The target was holo-[acyl-carrier-protein] synthase from Spiroplasma.

Target sequence: MKNVGIDIIEINRMQLKPEFIKRYLSQEEWKEFQTLATEFSKKQFLASKWALKEAIYKALPSEHLVFDQINITENEYGQPTVKIKDYQISLSLSHNQTNVVAIAICH

Starting minibinder sequence: NEDDLSREELEELLRKSDKYIEIVKNRSDEELMDEAWDFGDELQEKFGGAESFSSLVFDFDDDDQSDDAIYNRLTKFLRKKRKRIEKLLAQ

Here is the predicted structure of the unmutated complex.
């Protein structure tokens, strides 16, 4: 059965407190986050990861995922990817200056 | 899965709930707060629900994104699960 999840979030709502960020970023994502230079790029990164993980969670409702255990990477085309068990998951992300939208499709 | 939890497991979750509610209310040190956050994840995994633990506590749709609001939502989550545990123990 095919499932779809979608989420939208305002970039400005993201907080930069490490205690909170660590609850939803994987270790590899945390390392990447620390390389970012500006407040906006940090908030956009956090919003992007959050929106993708919310979309994934909604597309896989039976898994009860913990967000810091989801590691989102990019493929050779710059598209977000994730590995969760043997699921076939397609991810897409779009943003403007204020919002991020993410979709996850479990085939 | 709450259906697979023994009475002993439920009693332990109840004690931990009381412990971590106090830890969050006091904004205890980083190590204890990390344990409280981990316990929240554990509770949501065991009891399930349509929303993730992170979604319930961070709730980015809420206009109030202050530290206090986030800690209050965490406390509220823990108290709600504590009530659920009490109901299961009373059966």
């Amino acid at each position: 059965m095919k499932n779809v999840g979608i989420d939208i979030i305002e970039i400005n709502r993201m907080q930069l407190k490490p205690e909170f960020i660590k609850r939803y970023l994987s270790q590899e994502e945390w390392k990447e986050f620390q390389t970012l230079a500006t407040e906006f790029s940090k908030k956009q990164f956090l919003a992007s990861k959050w929106a993708l993980k919310e979309a994934i969670y909604k597309a896989l409702p039976s898994e009860h995922l913990v967000f810091d255990q989801i590691n989102i990477t990019e493929n050779e085309y710059g598209q977000p990817t994730v590995k969760i068990k043997d699921y076939q998951i397609s991810l897409s992300l779009s943003h403007n200056q204020t919002n991020v939208v993410a979709i996850a499709i479990c085939h | 899965n709450e259906d697979d939890l023994s009475r002993e497991e439920l009693e332990e979750l109840l004690r931990k709930s009381d412990k971590y509610i106090e830890i969050v209310k006091n904004r205890s040190d980083e190590e204890l707060m990390d344990e409280a956050w981990d316990f929240g994840d554990e509770l949501q995994e065991k009891f399930g629900g349509a929303e993730s633990f992170s979604s319930l506590v961070f709730d980015f749709d809420d206009d109030d994104q202050s530290d206090d609001a986030i800690y209050n939502r965490l406390t509220k989550f823990l108290r709600k699960k504590r009530k659920r545990i009490e109901k299961l123990l009373a059966q």

All structures and outcomes described here were predicted by computation, and none was measured experimentally.

The first step, D38->N in helix 2 of the binder, was predicted to leave binding about the same. The salt bridge to target R23 became a hydrogen bond, while binder D34 formed its own salt bridge to that arginine, which may have compensated. The starting design remained the parent sequence.

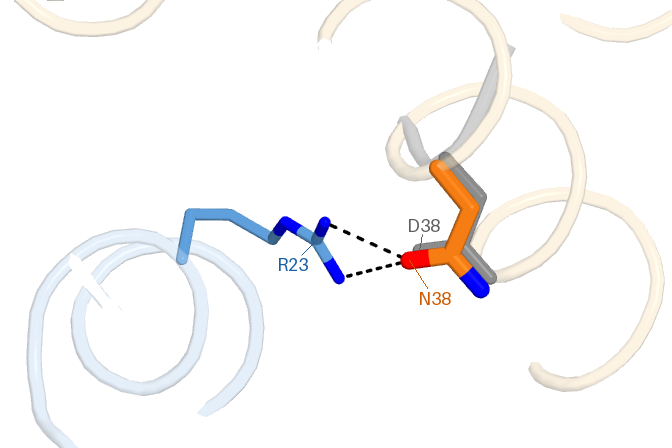
D38->N beside target R23, with the old side chain in gray, the new one in orange and the target residue in blue. In every panel, a dashed line is a polar contact in that particular model; the text goes by what most predictions agree on, which may be fewer bonds.

The loop substitution D62->S made little difference to predicted binding and was not kept. Both residues made a backbone hydrogen bond to target R13, a contact that apparently did not need the carboxylate.

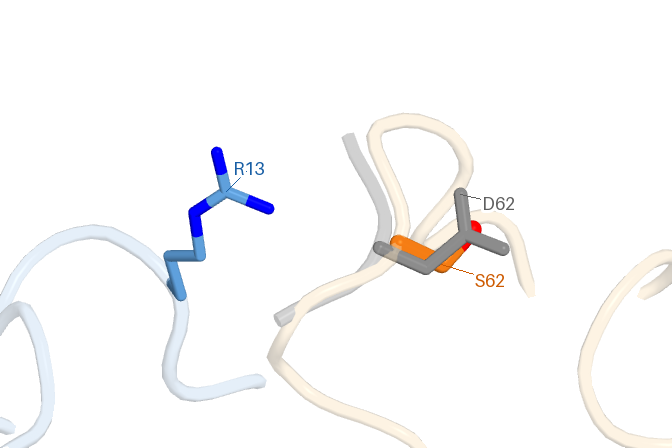
D62->S beside target R13.

Combining Q65->S in the same loop with D67->A and Y71->L in helix 4 was predicted to weaken binding, and the set was discarded. Serine preserved the backbone hydrogen bond to target Q15. Alanine and leucine still lay against target F20, but position 67 lost its salt bridge to target K17, and position 71 its hydrogen bonds to target K17 and E19. More distant contacts with target Y57 and V66 also disappeared, and no single substitution could be blamed.

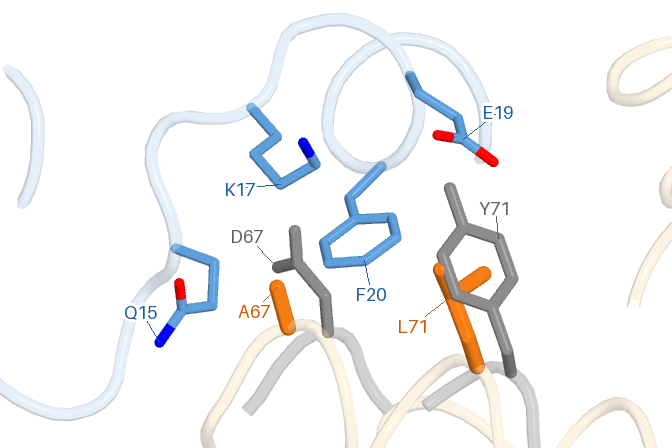
D67->A and Y71->L with target Q15, K17, E19 and F20.

In helix 2, D41->Q left predicted binding essentially unchanged, and the parent sequence stood. Glutamine stayed against target V66 but gave up the salt bridge to target R23, while binder G49 and E51 lost their backbone hydrogen bonds to target Y57. The contacts did not explain why these losses cost so little.

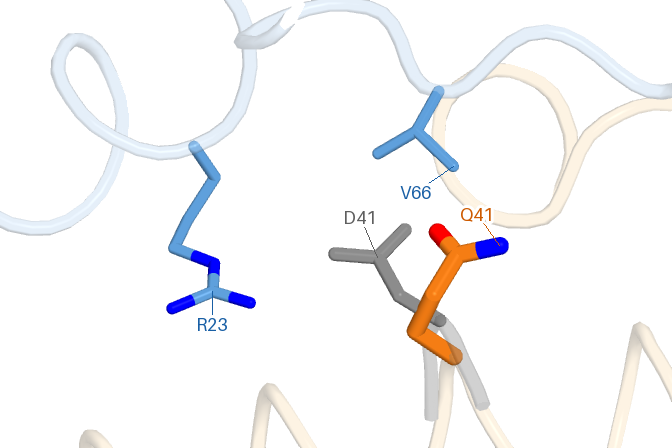
D41->Q with target R23 and V66.

W37->F, also in helix 2, was predicted to strengthen binding and entered the parent sequence. The smaller ring still rested on target F20 and R23 but no longer touched or hydrogen-bonded to target E19. Binder E45 gained a backbone hydrogen bond to target H64, although binder Q65 and Y71 lost their hydrogen bonds to the target. Phenylalanine may have let the helix settle more favorably.

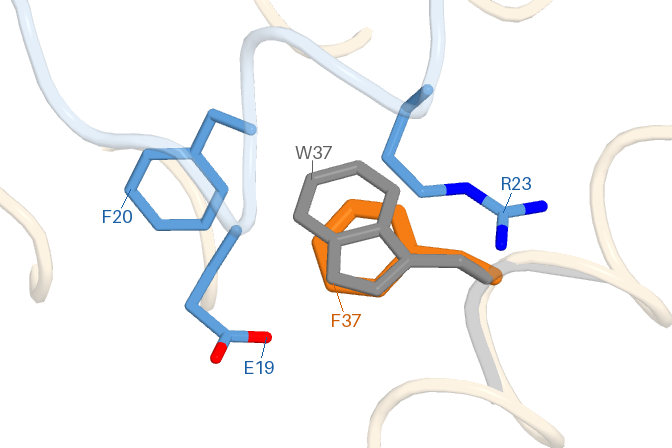
W37->F with target E19, F20 and R23.

The next step joined E30->G in helix 2, G48->K in the following loop and S54->F in helix 3, and was predicted to weaken binding greatly. Neither the new glycine nor the lysine engaged the target steadily. Phenylalanine extended the contacts of position 54 from target W50 and F67 to R23 and V66, while binder D38 and D41 lost their salt bridges to target R23 and binder D34 gained one. The ring may have crowded its neighbors, but its effect was not isolated. None of the three was kept.

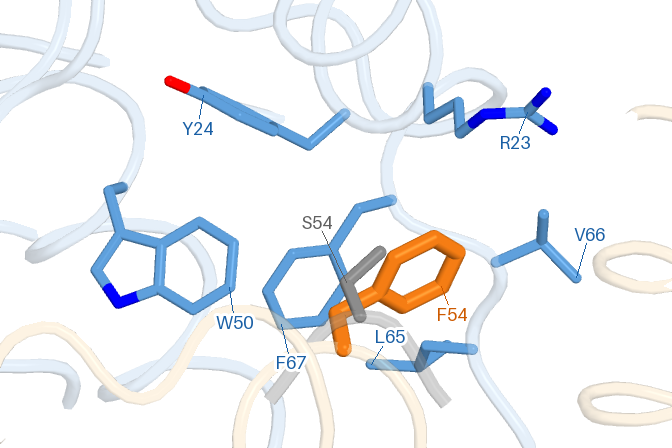
S54->F among target R23, Y24, W50, V66 and F67.

S54->E alone was predicted to strengthen binding and was carried forward. Glutamate maintained contact with target W50 and F67 and added a hydrogen bond to the backbone of F67, suggesting that its length carried an acceptor past the aromatic rings to the main chain. Binder Q44 also gained a hydrogen bond to target Y57 and contact with target V66, while binder E51 lost its backbone bond to that tyrosine.

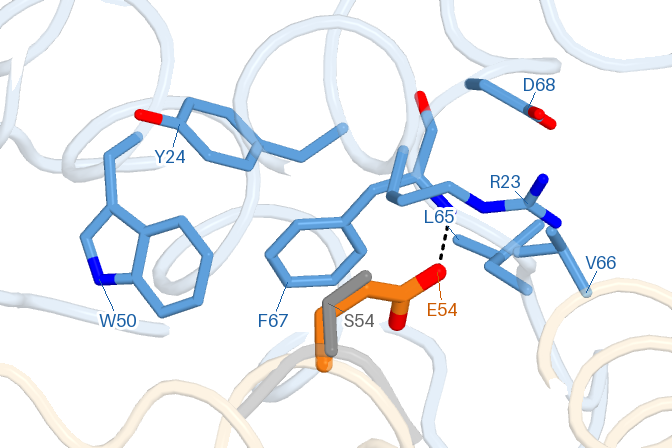
S54->E among target R23, W50, V66, F67 and D68.

Q44->M in helix 2 was predicted to weaken binding and was dropped. Glutamine had hydrogen-bonded to target Y57 and lain against V66, whereas methionine only grazed target Y57 and H64. The site appeared to need the polar amide more than a side chain of similar length.

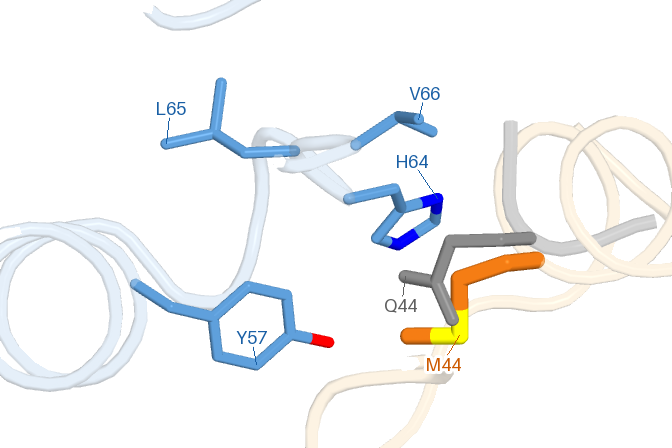
Q44->M with target Y57, H64, L65 and V66.

Lengthening a helix 2 acid through D41->E was predicted to weaken binding, so aspartate stayed. Glutamate retained the salt bridge to target R23 and remained near the negative charge of target D68. It lost contact with target V66, however, and binder Q44 disengaged from target Y57 and V66. The longer acid probably fitted this patch less well.

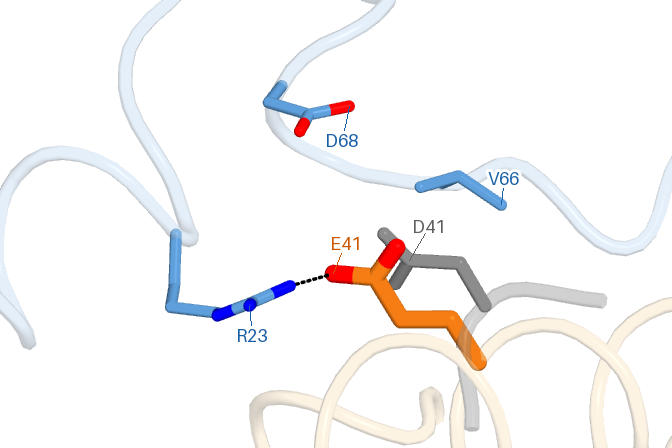
D41->E with target R23, V66 and D68.

Together, D41->N in helix 2, A50->D in the adjoining loop and F77->W in helix 4 were predicted to strengthen binding, and all three joined the parent sequence. Asparagine kept contact with target V66, giving up the salt bridge to target R23 but removing a like charge near target D68. Position 50 still only brushed target Y57, position 77 had no stable target contact, and binder Q65 gained a backbone hydrogen bond to target K17. Relief of repulsion was a plausible cause, although no substitution was tested alone.

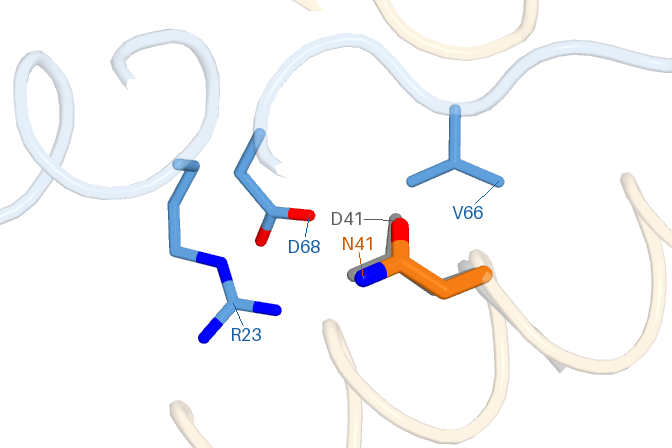
D41->N with target R23, V66 and D68.

Q44->I was predicted to weaken binding sharply and was rejected. Isoleucine touched target H64 but lost the hydrogen bond to target Y57 and the contact with V66. Along helix 2, binder F37 left target F20, binder D38 lost its salt bridge to target R23, and binder E45 lost its backbone bond to target H64. The branched side chain may have shifted the whole helix.

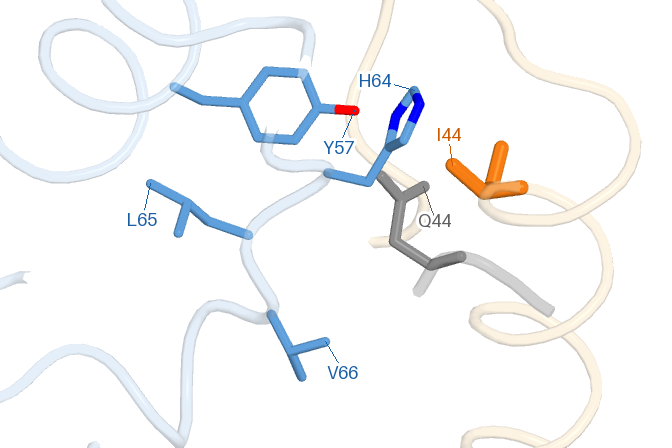
Q44->I with target Y57, H64, L65 and V66.

At the end of helix 2, F47->L had no clear effect on predicted binding and was not adopted. Both side chains merely skimmed target H64, consistent with a peripheral position.

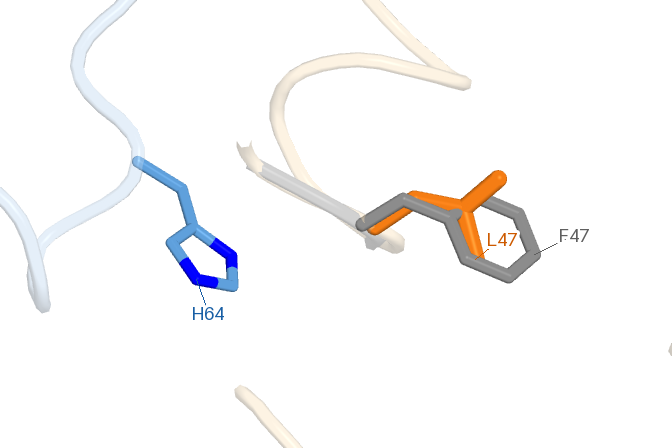
F47->L beside target H64.

With F58->L in helix 3, predicted binding stayed level, and the parent sequence was retained. Leucine no longer reached target R23 but still nestled against target F20, Y24 and W50. Hydrophobic contact with this aromatic cluster seemed to matter more than having a ring.

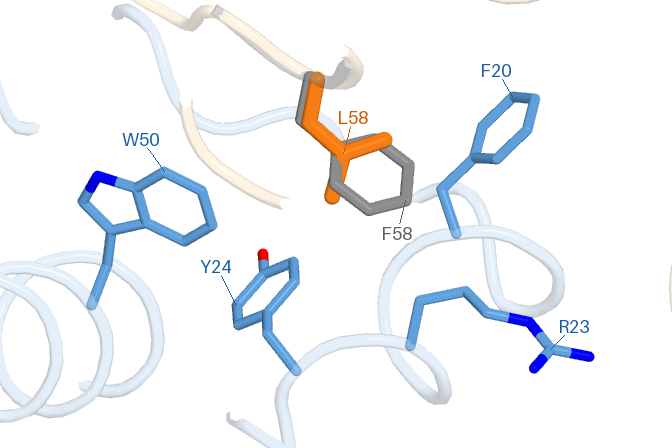
F58->L among target F20, R23, Y24 and W50.

A step combining F37->W and Q44->V in helix 2 with E54->N in helix 3 was predicted to weaken binding severely and was discarded. Tryptophan met target F20 and R23 as phenylalanine had, but valine could not hydrogen-bond to target Y57. Asparagine bonded to the backbone of target R23 instead of F67, and binder D38 lost its salt bridge to that arginine. The losses at positions 44 and 54 may both have contributed, but the three effects could not be separated.

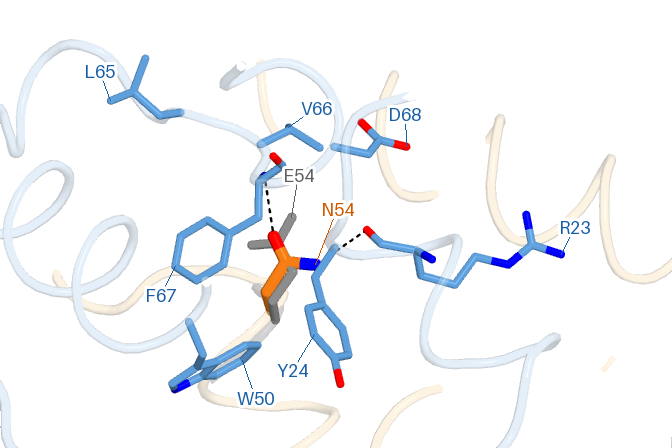
Binder E54->N among target R23, Y24, W50 and F67.

The loop substitution D63->E was predicted to be roughly neutral for binding and was not retained. The salt bridge to target R13 gave way to a glancing contact, which suggested that this charge pair added little.

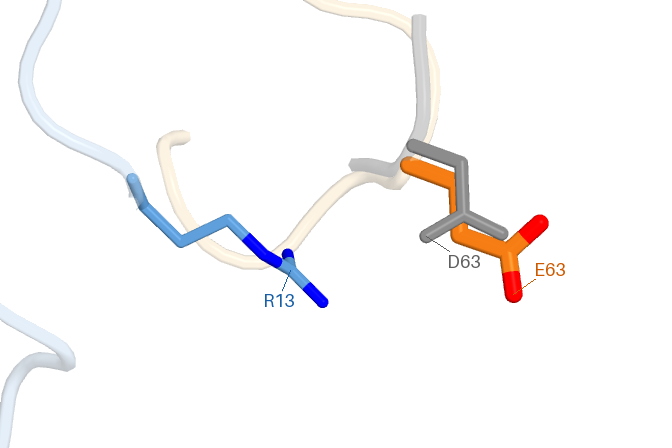
D63->E beside target R13.

S52->K, in the loop before helix 3, was predicted to weaken binding greatly, so serine remained. Lysine still lay against target Y57 and F67, but binder Q44 lost contact with target V66 and binder E45 lost its backbone bond to target H64. A long, charged side chain may have been hard to accommodate here without displacing helix 2.

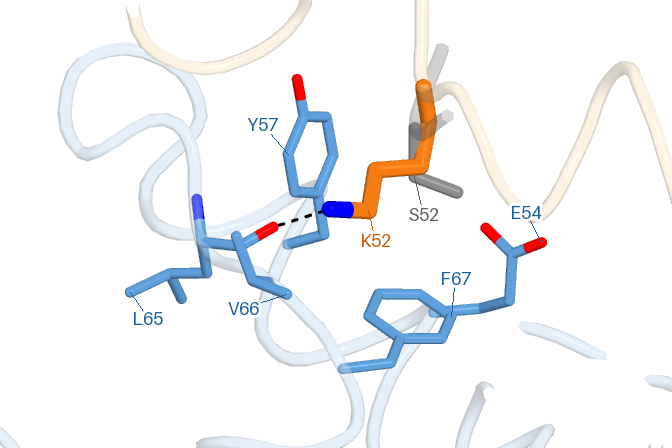
S52->K among target E54, Y57, L65, V66 and F67.

On its own, Q44->V was predicted to weaken binding and was not kept. Valine preserved contact with target H64 and V66 but lacked the hydrogen bond to target Y57, and binder E45 came away from target V66. Methionine, isoleucine and valine had all removed that hydrogen bond, making its loss the likeliest shared cause.

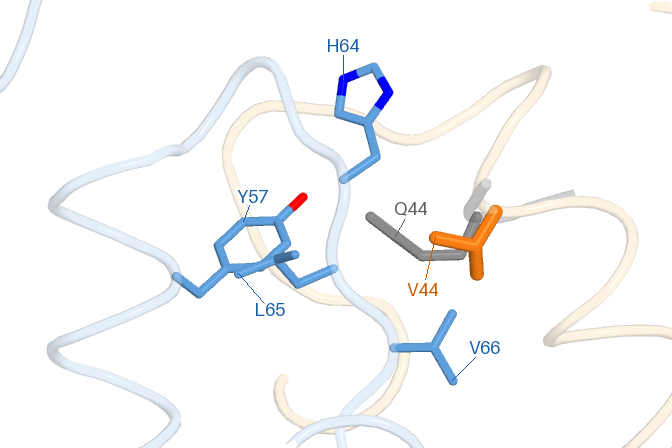
Q44->V with target Y57, H64, L65 and V66.

F47->M scarcely altered predicted binding, leaving the parent sequence in place. The faint contact with target H64 vanished, as did the backbone bond from binder E45 to that histidine. Neither appeared essential.

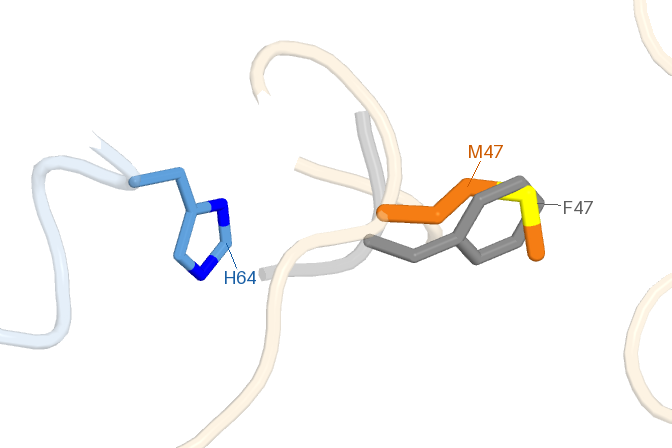
F47->M beside target H64.

In helix 4, D67->N was predicted neither to strengthen nor to weaken binding appreciably, and was not adopted. Asparagine stayed against target F20 and replaced the salt bridge to target K17 with a hydrogen bond. Removing the negative charge near target E19 may have offset that loss.

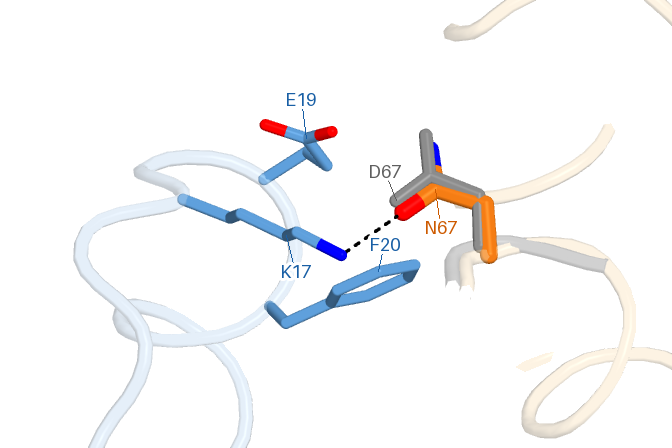
D67->N with target K17, E19 and F20.

The best design overall carried W37->F, D41->N, A50->D, S54->E and F77->W. It was predicted to bind far more strongly than the starting design, and its interface was modelled with confidence.

Final sequence: NEDDLSREELEELLRKSDKYIEIVKNRSDEELMDEAFDFGNELQEKFGGDESFESLVFDFDDDDQSDDAIYNRLTKWLRKKRKRIEKLLAQ

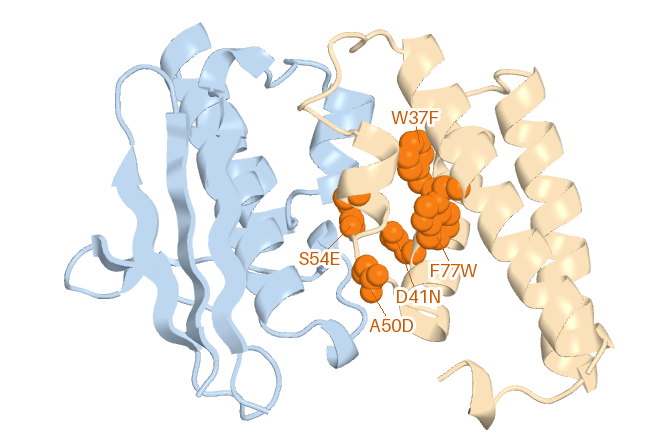
The final complex, with the target in pale blue, the binder in pale orange and the side chains that differ from the start as orange spheres.

Overall, the predictions favored a hydrophobic center flanked by well-placed polar groups. Binder F37, F58, I70 and Y71 covered target F20, while binder F58 and F60 met target Y24 and W50, although positions 60 and 70 were never varied. Phenylalanine was preferred to tryptophan at position 37, and leucine sufficed at 58. The clearest polar preferences were glutamine at 44, hydrogen-bonded to target Y57, and glutamate at 54, reaching the backbone of target F67. Small serine suited position 52, and neutral asparagine at 41 was favored near target D68, though only as part of a combined step. Binder positions 38, 47, 62, 63 and 67 tolerated the single substitutions tried. The predictions disfavored aliphatic side chains at 44, lysine at 52 and glutamate at 41, as well as combined changes that placed phenylalanine or asparagine at 54 or stripped the polar groups from 65, 67 and 71.